Q: The target is an endonuclease/exonuclease/phosphatase from Sesamum.

Target sequence: MNAAFWNVRGLNRRDHQVAVKELVNEFRLNFLGLLETRVSAVNVLRVQTFLPRWSWFTDYDMPGNRIWIAWDDDLLDVDVLNLDVQFIHCRISIRCAHLSVLATVVYGANDTVSRRGYGRV

Starting binder: DSAYIARIKGGSGRVTFEQKDDSLTVTIEDENGNPKKITVSSDDTKVKKIELKSSDGETLYVEIPKVKIKQ

Structure prediction before any mutation:
Amino acid sequence: MNAAFWNVRGLNRRDHQVAVKELVNEFRLNFLGLLETRVSAVNVLRVQTFLPRWSWFTDYDMPGNRIWIAWDDDLLDVDVLNLDVQFIHCRISIRCAHLSVLATVVYGANDTVSRRGYGRV
Amino acid sequence: DSAYIARIKGGSGRVTFEQKDDSLTVTIEDENGNPKKITVSSDDTKVKKIELKSSDGETLYVEIPKVKIKQ
Repeated sequence: MNAAFWNVRGLNRRDHQVAVKELVNEFRLNFLGLLETRVSAVNVLRVQTFLPRWSWFTDYDMPGNRIWIAWDDDLLDVDVLNLDVQFIHCRISIRCAHLSVLATVVYGANDTVSRRGYGRV
Repeated sequence: DSAYIARIKGGSGRVTFEQKDDSLTVTIEDENGNPKKITVSSDDTKVKKIELKSSDGETLYVEIPKVKIKQ
């Protein structure tokens, strides 16, 4: 599994979308954790077309809409198990292998209490 | 302004990716819940890696190569 994590600080801009697509191609990525995407609900589907064969999960039910995850659905099966304002917790399974990872993608706040909150497993 | 590539290979396990400012902290846990952690920042010059062996010899392996930072 090849993943990238990036605080994109705006995904509406085409130059940021191109940068993500170039990372995907250069590093043969199959999973993305993107932070601070700042895409309104009206624009979500249009913005996601830059990776048209990928699946997405967006945290619009959470205040701030801070975390998007995306994956190549041909290679990975991703099941979102839990989420919060600062994290998405999912199971990632590689379709052609007996490999499964429990992954948590966290947006780190400048708040010591929040760091302690997700350090409990 | 930093993107971090994580290559995850081998067996099953639990992994946490925390991004804060311009660093990525990766935590992995073995089947017994024992944690290992690394932090990679944009000023790191070399590949960082972390691994755990399971009891049956499979390895959960995470490698974080330094990558081109979007400028």

A: All structures and outcomes here are computed predictions, untested by experiment.

Q: What happens with I5->E, G13->A and E29->P in the binder? I5 touches target A4, F27 and L29, G13 pairs with target L102 through backbone hydrogen bonding, and E29 has no steady contact.

A: This variant is predicted to be severely damaging, and no reliable pose emerges. A charge in a hydrophobic patch or a proline within a strand could be responsible.

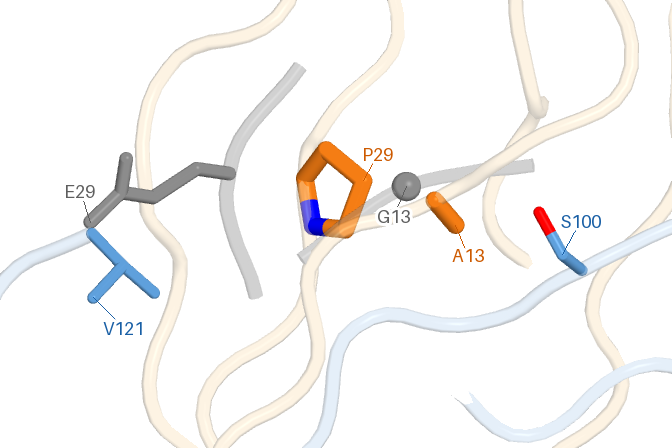
G13->A and E29->P near target S100 and V121, with old side chains gray, new ones orange and target residues blue. Dashes in these pictures mark polar contacts in a single prediction; the text goes by what most predictions agree on, which may be fewer bonds.

Q: And I8->P with R14->K? I8 touches and pairs with target M1, while R14 rests against target L102.

A: The pair is predicted to be damaging. Both positions still touch their partners, but the pairing with M1 disappears, probably because proline lacks an amide hydrogen.

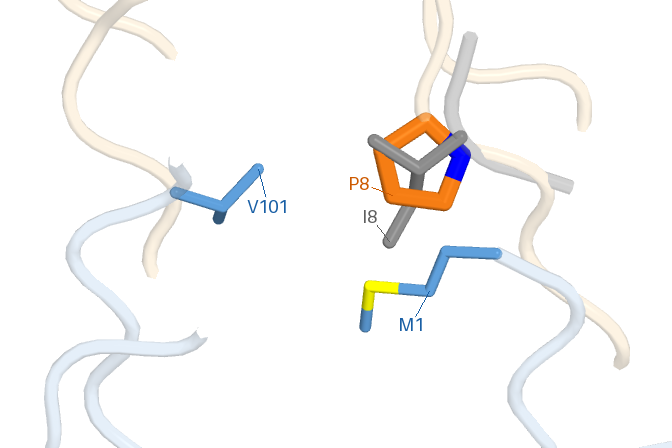
I8->P beside target M1 and V101.

Q: What about E18->Y and Q19->N? E18 touches target V106, G108 and Y118, hydrogen-bonding to Y118 and salt-bridging to R115. Q19 touches target W6 and L35 and pairs with V106 and G108.

A: Predicted to be advantageous, this becomes the running best. Y18 retains only V106 and G108. N19 gives up W6 but adds a hydrogen bond to the V106 backbone, which its shorter amide may be better placed to reach.

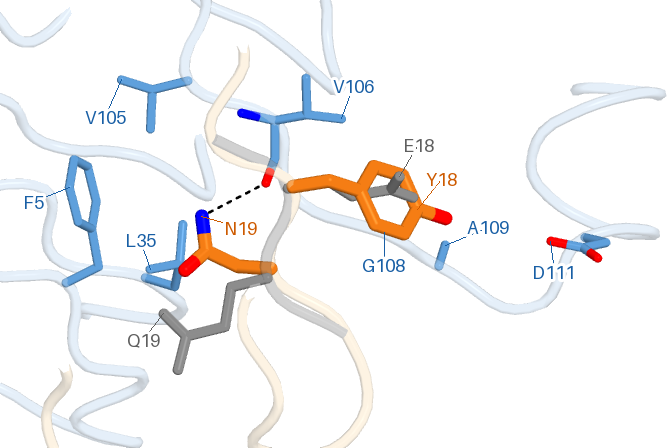
E18->Y and Q19->N near target L35, V106 and G108.

Q: How do S2->T and S54->M fare? S2 grazes target F5 and W6, and S54 has no steady contact.

A: They are predicted to be advantageous and join the running best. T2 grazes W6, M54 has no steady partner, and binder V67 gains target L23. These contacts offer no clear explanation.

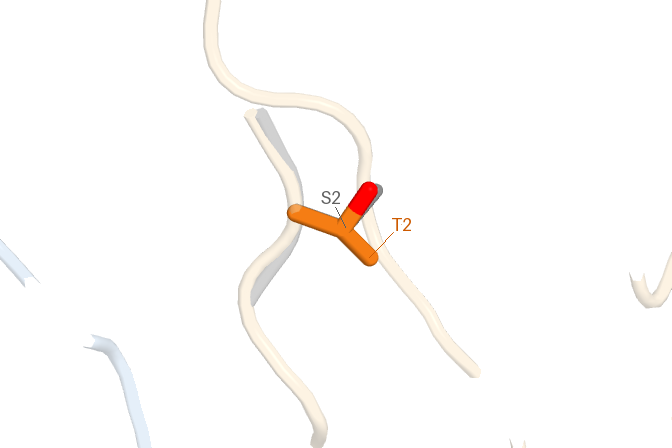
S2->T, with no target residue close enough to draw.

Q: What of Y4->W and I8->W? Y4 pairs with target F5, and I8 touches and pairs with target M1.

A: This is predicted to be damaging. The pairing survives and W8 reaches target I92, but binder L24 and V67 lose target F5 and L23, respectively. The larger rings may disturb packing elsewhere.

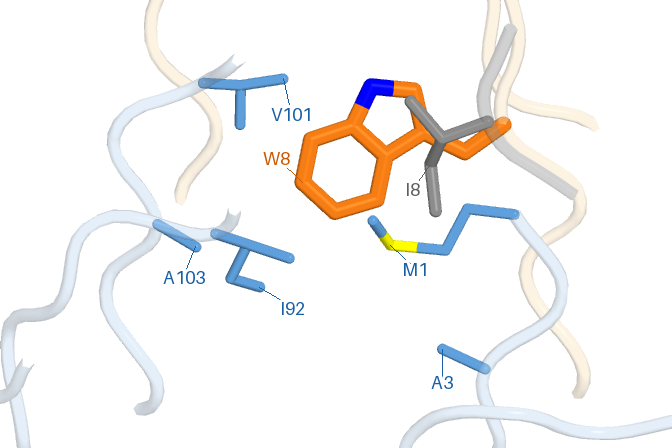
I8->W near target M1 and I92.

Q: And R7->M, G13->Y and T16->Y? R7 brushes target M1 and N2, G13 pairs with target L102, and T16 skims target T104 and V106.

A: The combination is predicted to be severely damaging. M7 meets N2, Y16 loses steady contact, and Y13 touches target V101 but no longer pairs with L102. A ring replacing glycine may wedge the strands apart.

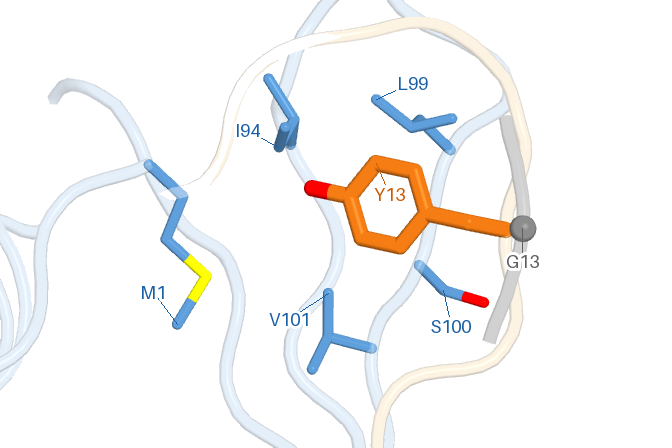
G13->Y near target S100 and V101, with the old binder overlaid on the new pose.

Q: What about R14->L and D22->E? R14 touches target L102, and D22, in a loop, salt-bridges to target R9.

A: These are predicted to be damaging. L14 keeps L102, but E22 loses the bridge, which binder D21 takes up. Binder N19 also loses its side-chain hydrogen bond, which may contribute.

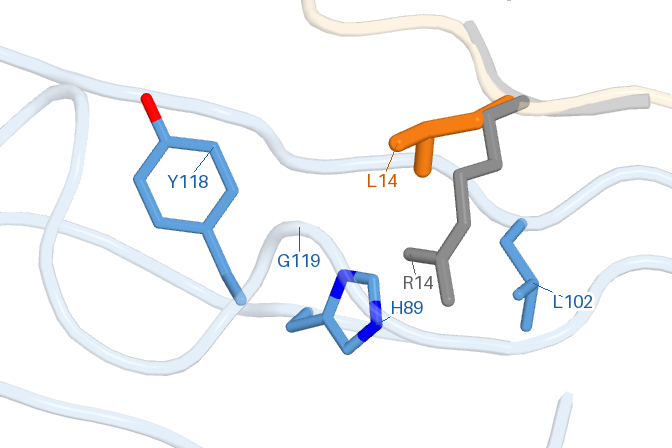
R14->L near target H89 and L102.

Q: How about F17->W and K20->D? F17 lies against target F5 and pairs with T104 and V106, while K20 touches target G108.

A: They are predicted to be severely damaging. W17 adds target M1 and A103, but D20 only grazes G108, binder V15 loses A103, and binder N19 loses its side-chain bond. Tryptophan may crowd its neighbours.

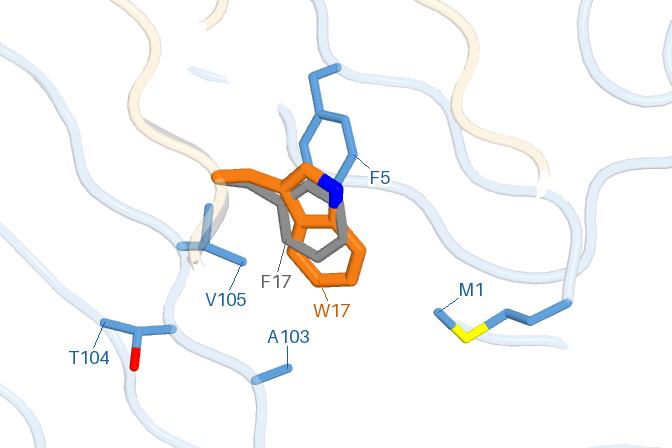
F17->W near target M1, F5 and A103.

Q: And S12->P, R14->K and Y18->V? S12 hydrogen-bonds to the target's S100 backbone, R14 touches target L102, and Y18 covers target V106 and G108.

A: This variant is predicted to be tolerated, about level with the running best, which stays unchanged. P12 only brushes target L99 and S100, K14 keeps L102, and V18 keeps V106. The serine's bond and the tyrosine's ring may be dispensable.

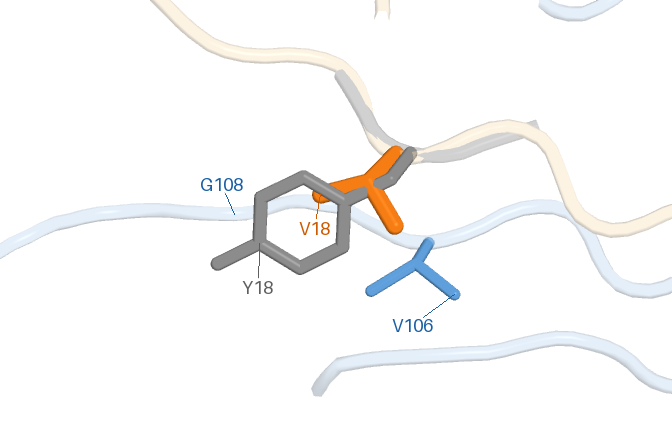
Y18->V beside target V106 and G108.

Q: What do N19->Q and T59->S do? N19 touches target L35, pairs with V106 and G108, and bonds its side chain to V106. T59 has no steady contact.

A: They are predicted to be damaging. Q19 adds target F5 but loses the side-chain bond, suggesting that its extra methylene misplaces the amide.

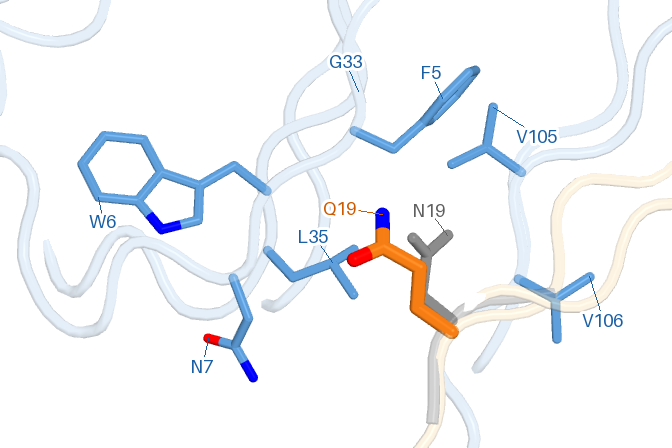
N19->Q near target F5, L35 and V106.

Q: What if N19->Q comes with R14->K, starting from the same N19 contacts and R14 against target L102?

A: That too is predicted to be damaging. K14 keeps L102, and Q19 again trades its bond for target F5. Since K14 appears in a tolerated variant, glutamine is the likelier cause.

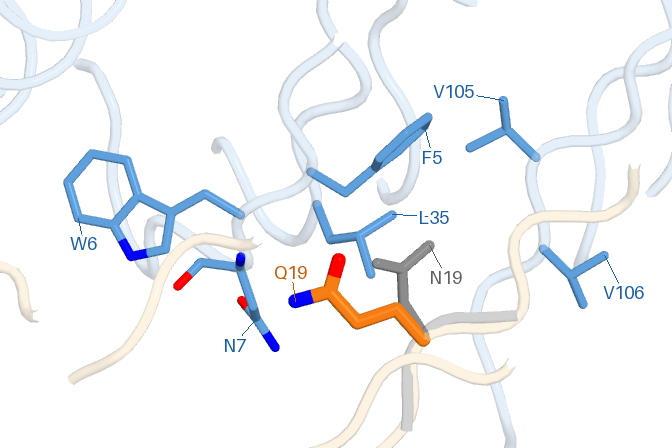
N19->Q beside target F5, W6 and V106.

Q: And F17->Y with L60->Y? The F17 ring meets target F5, and L60 grazes target V101.

A: The pair is predicted to be damaging. Y17 adds target L35, Y60 has no steady contact, and binder N19 loses its side-chain bond. The hydroxyl on Y17 may intrude on the space N19 uses.

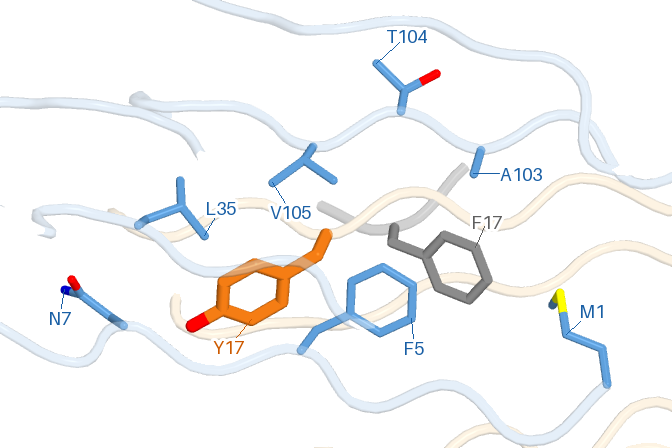
F17->Y near target F5 and L35.

Q: What about G13->S, R14->K and S41->K? G13 pairs with target L102, R14 touches it, and S41 has no steady partner.

A: Together they are predicted to be damaging. The contacts are unchanged and leave this unexplained, though every variant so far that replaces G13 fares worse.

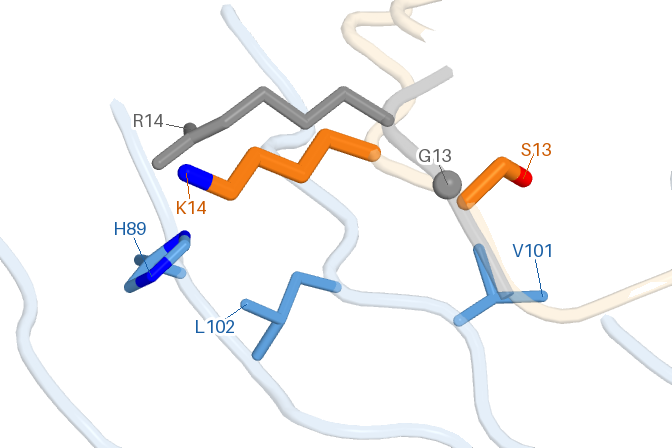
G13->S and R14->K near target H89, V101 and L102.

Q: How do Y4->K and K20->H fare? Y4 pairs with target F5, and K20 touches target G108.

A: They are predicted to be damaging. K4 keeps the pairing, while H20 moves to target A109. The contacts give no clear reason.

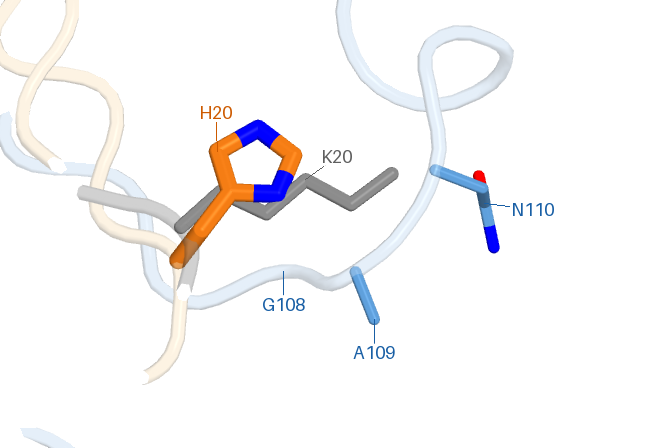
K20->H near target G108, A109 and N110.

Q: And V15->S with N19->Q? V15 nestles against target V101 and A103 and pairs with L102 and T104. The N19 side chain touches target L35 and bonds to V106.

A: This variant is predicted to be damaging. Backbone pairing holds, but S15 loses the hydrophobic contacts, and Q19 gains target W6 while losing the side-chain bond. Serine is probably too small and polar here, though its effect is not isolated.

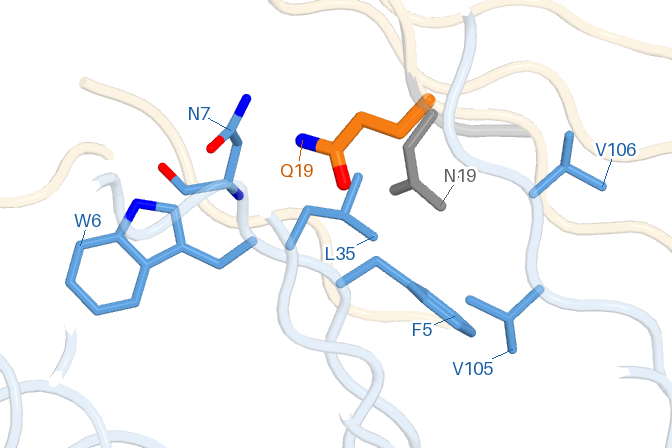
N19->Q near target W6, L35 and V106.

Q: What of I8->L and L24->W? I8 touches and pairs with target M1, and L24, on the third strand, meets target F5.

A: These are predicted to be damaging. L8 keeps its contacts, and W24 spreads onto target W6 and L35. The side chain of binder N19 switches its bond from target V106 to N7, perhaps displaced by the indole.

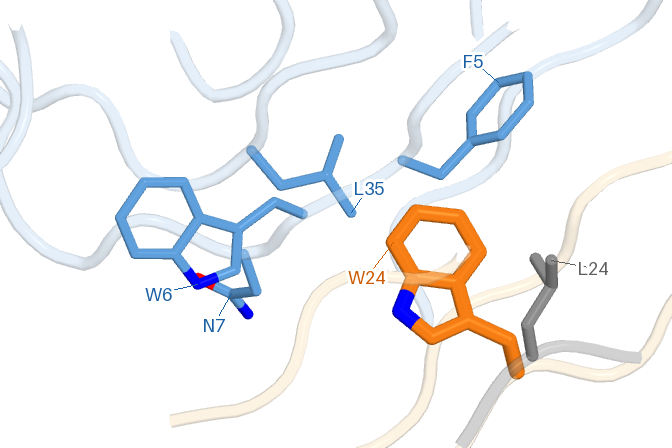
L24->W near target F5, W6, N7 and L35.

Q: And G11->A, P65->K and Q71->N? G11, in a loop, skims target L99, S100 and V101, while the others have no steady contact.

A: The trio is predicted to be advantageous and is carried forward. A11 brushes L99, N71 grazes target D15 and A19, and K65 lies against target F27. Lysine's aliphatic stem may suit that ring, and removing proline may steady its strand, but no substitution can be credited alone.

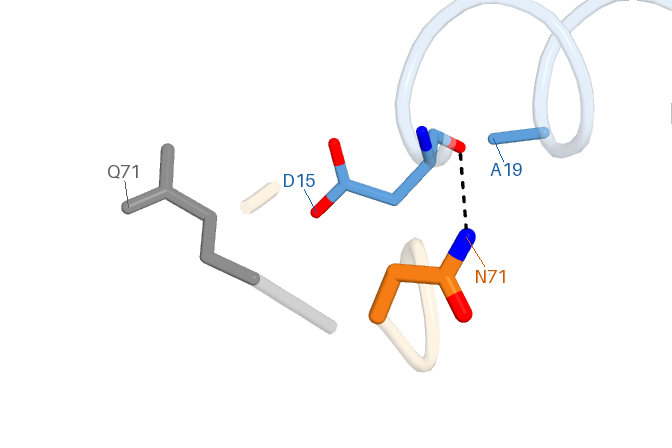
Q71->N near target D15 and A19.

Q: What about A6->E, V67->M and N71->R? A6 pairs with target A3, V67 touches target F27, and N71 grazes target D15 and A19.

A: This is predicted to be severely damaging. E6 adds target F5, M67 keeps F27, and R71 hydrogen-bonds to target H16. However, the pose shifts, and binder I5, V15 and L24 lose hydrophobic contacts, which probably outweighs the gains.

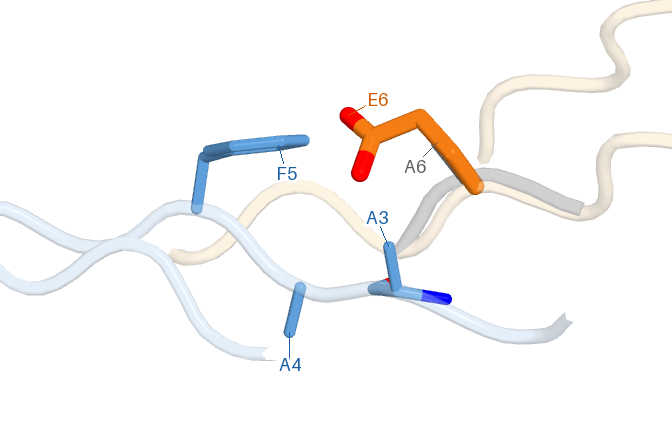
A6->E near target A3, A4 and F5.

Q: And A6->L, R14->I and F17->T? A6 pairs with target A3, R14 touches target L102, and F17 meets target F5 while pairing with T104 and V106.

A: They are predicted to be damaging. L6 gains F5, I14 now pairs with L102 and T104, and T17 touches only V106. The second strand appears to slip out of register, possibly for want of its aromatic anchor.

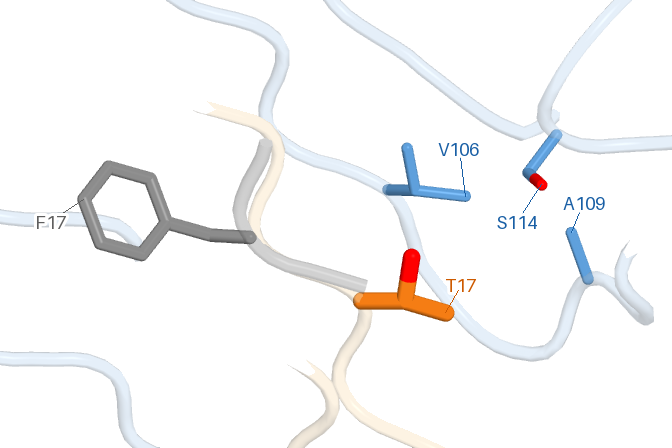
F17->T near target V106, A109 and S114, with the old binder overlaid on the new pose.

Q: Which design is best overall?

A: It carries S2->T, G11->A, E18->Y, Q19->N, S54->M, P65->K and Q71->N. Together these are predicted to be highly advantageous over the start, with a confidently modelled interface.

Final binder: DTAYIARIKGASGRVTFYNKDDSLTVTIEDENGNPKKITVSSDDTKVKKIELKMSDGETLYVEIKKVKIKN

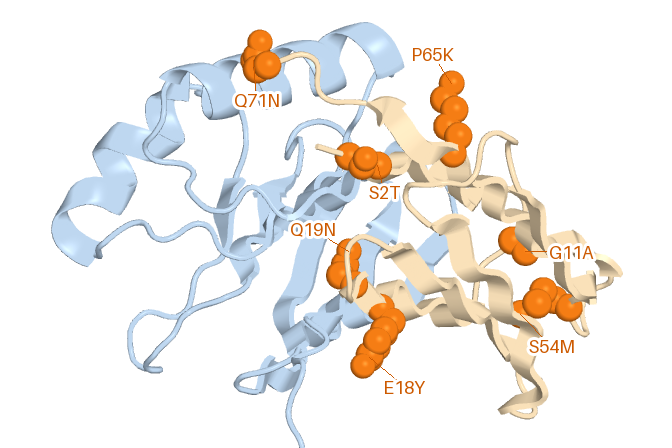
The final complex, with the target pale blue, the binder pale orange and changed side chains as orange spheres.

Q: What does this target want from a binder?

A: The predictions favor strand pairing: binder positions 4, 6 and 8 along target F5, A3 and M1, and positions 13, 15, 17 and 19 along target S100 to G108. They also favor closely fitting hydrophobic side chains, with binder I5 against target A4, F27 and L29, I8 against target M1, V15 against target V101 and A103, and F17 and L24 against target F5. Binder K65 and V67 cover target F27.

At binder position 19 they prefer asparagine to glutamine, apparently for its bond to the target backbone, and at 13 they lean toward glycine. Although the substitutions come in groups, the predictions argue against proline in the pairing strands, acidic residues at 5 or 6, and larger rings at 8, 17 or 24, where new contacts tend to come at the expense of existing ones.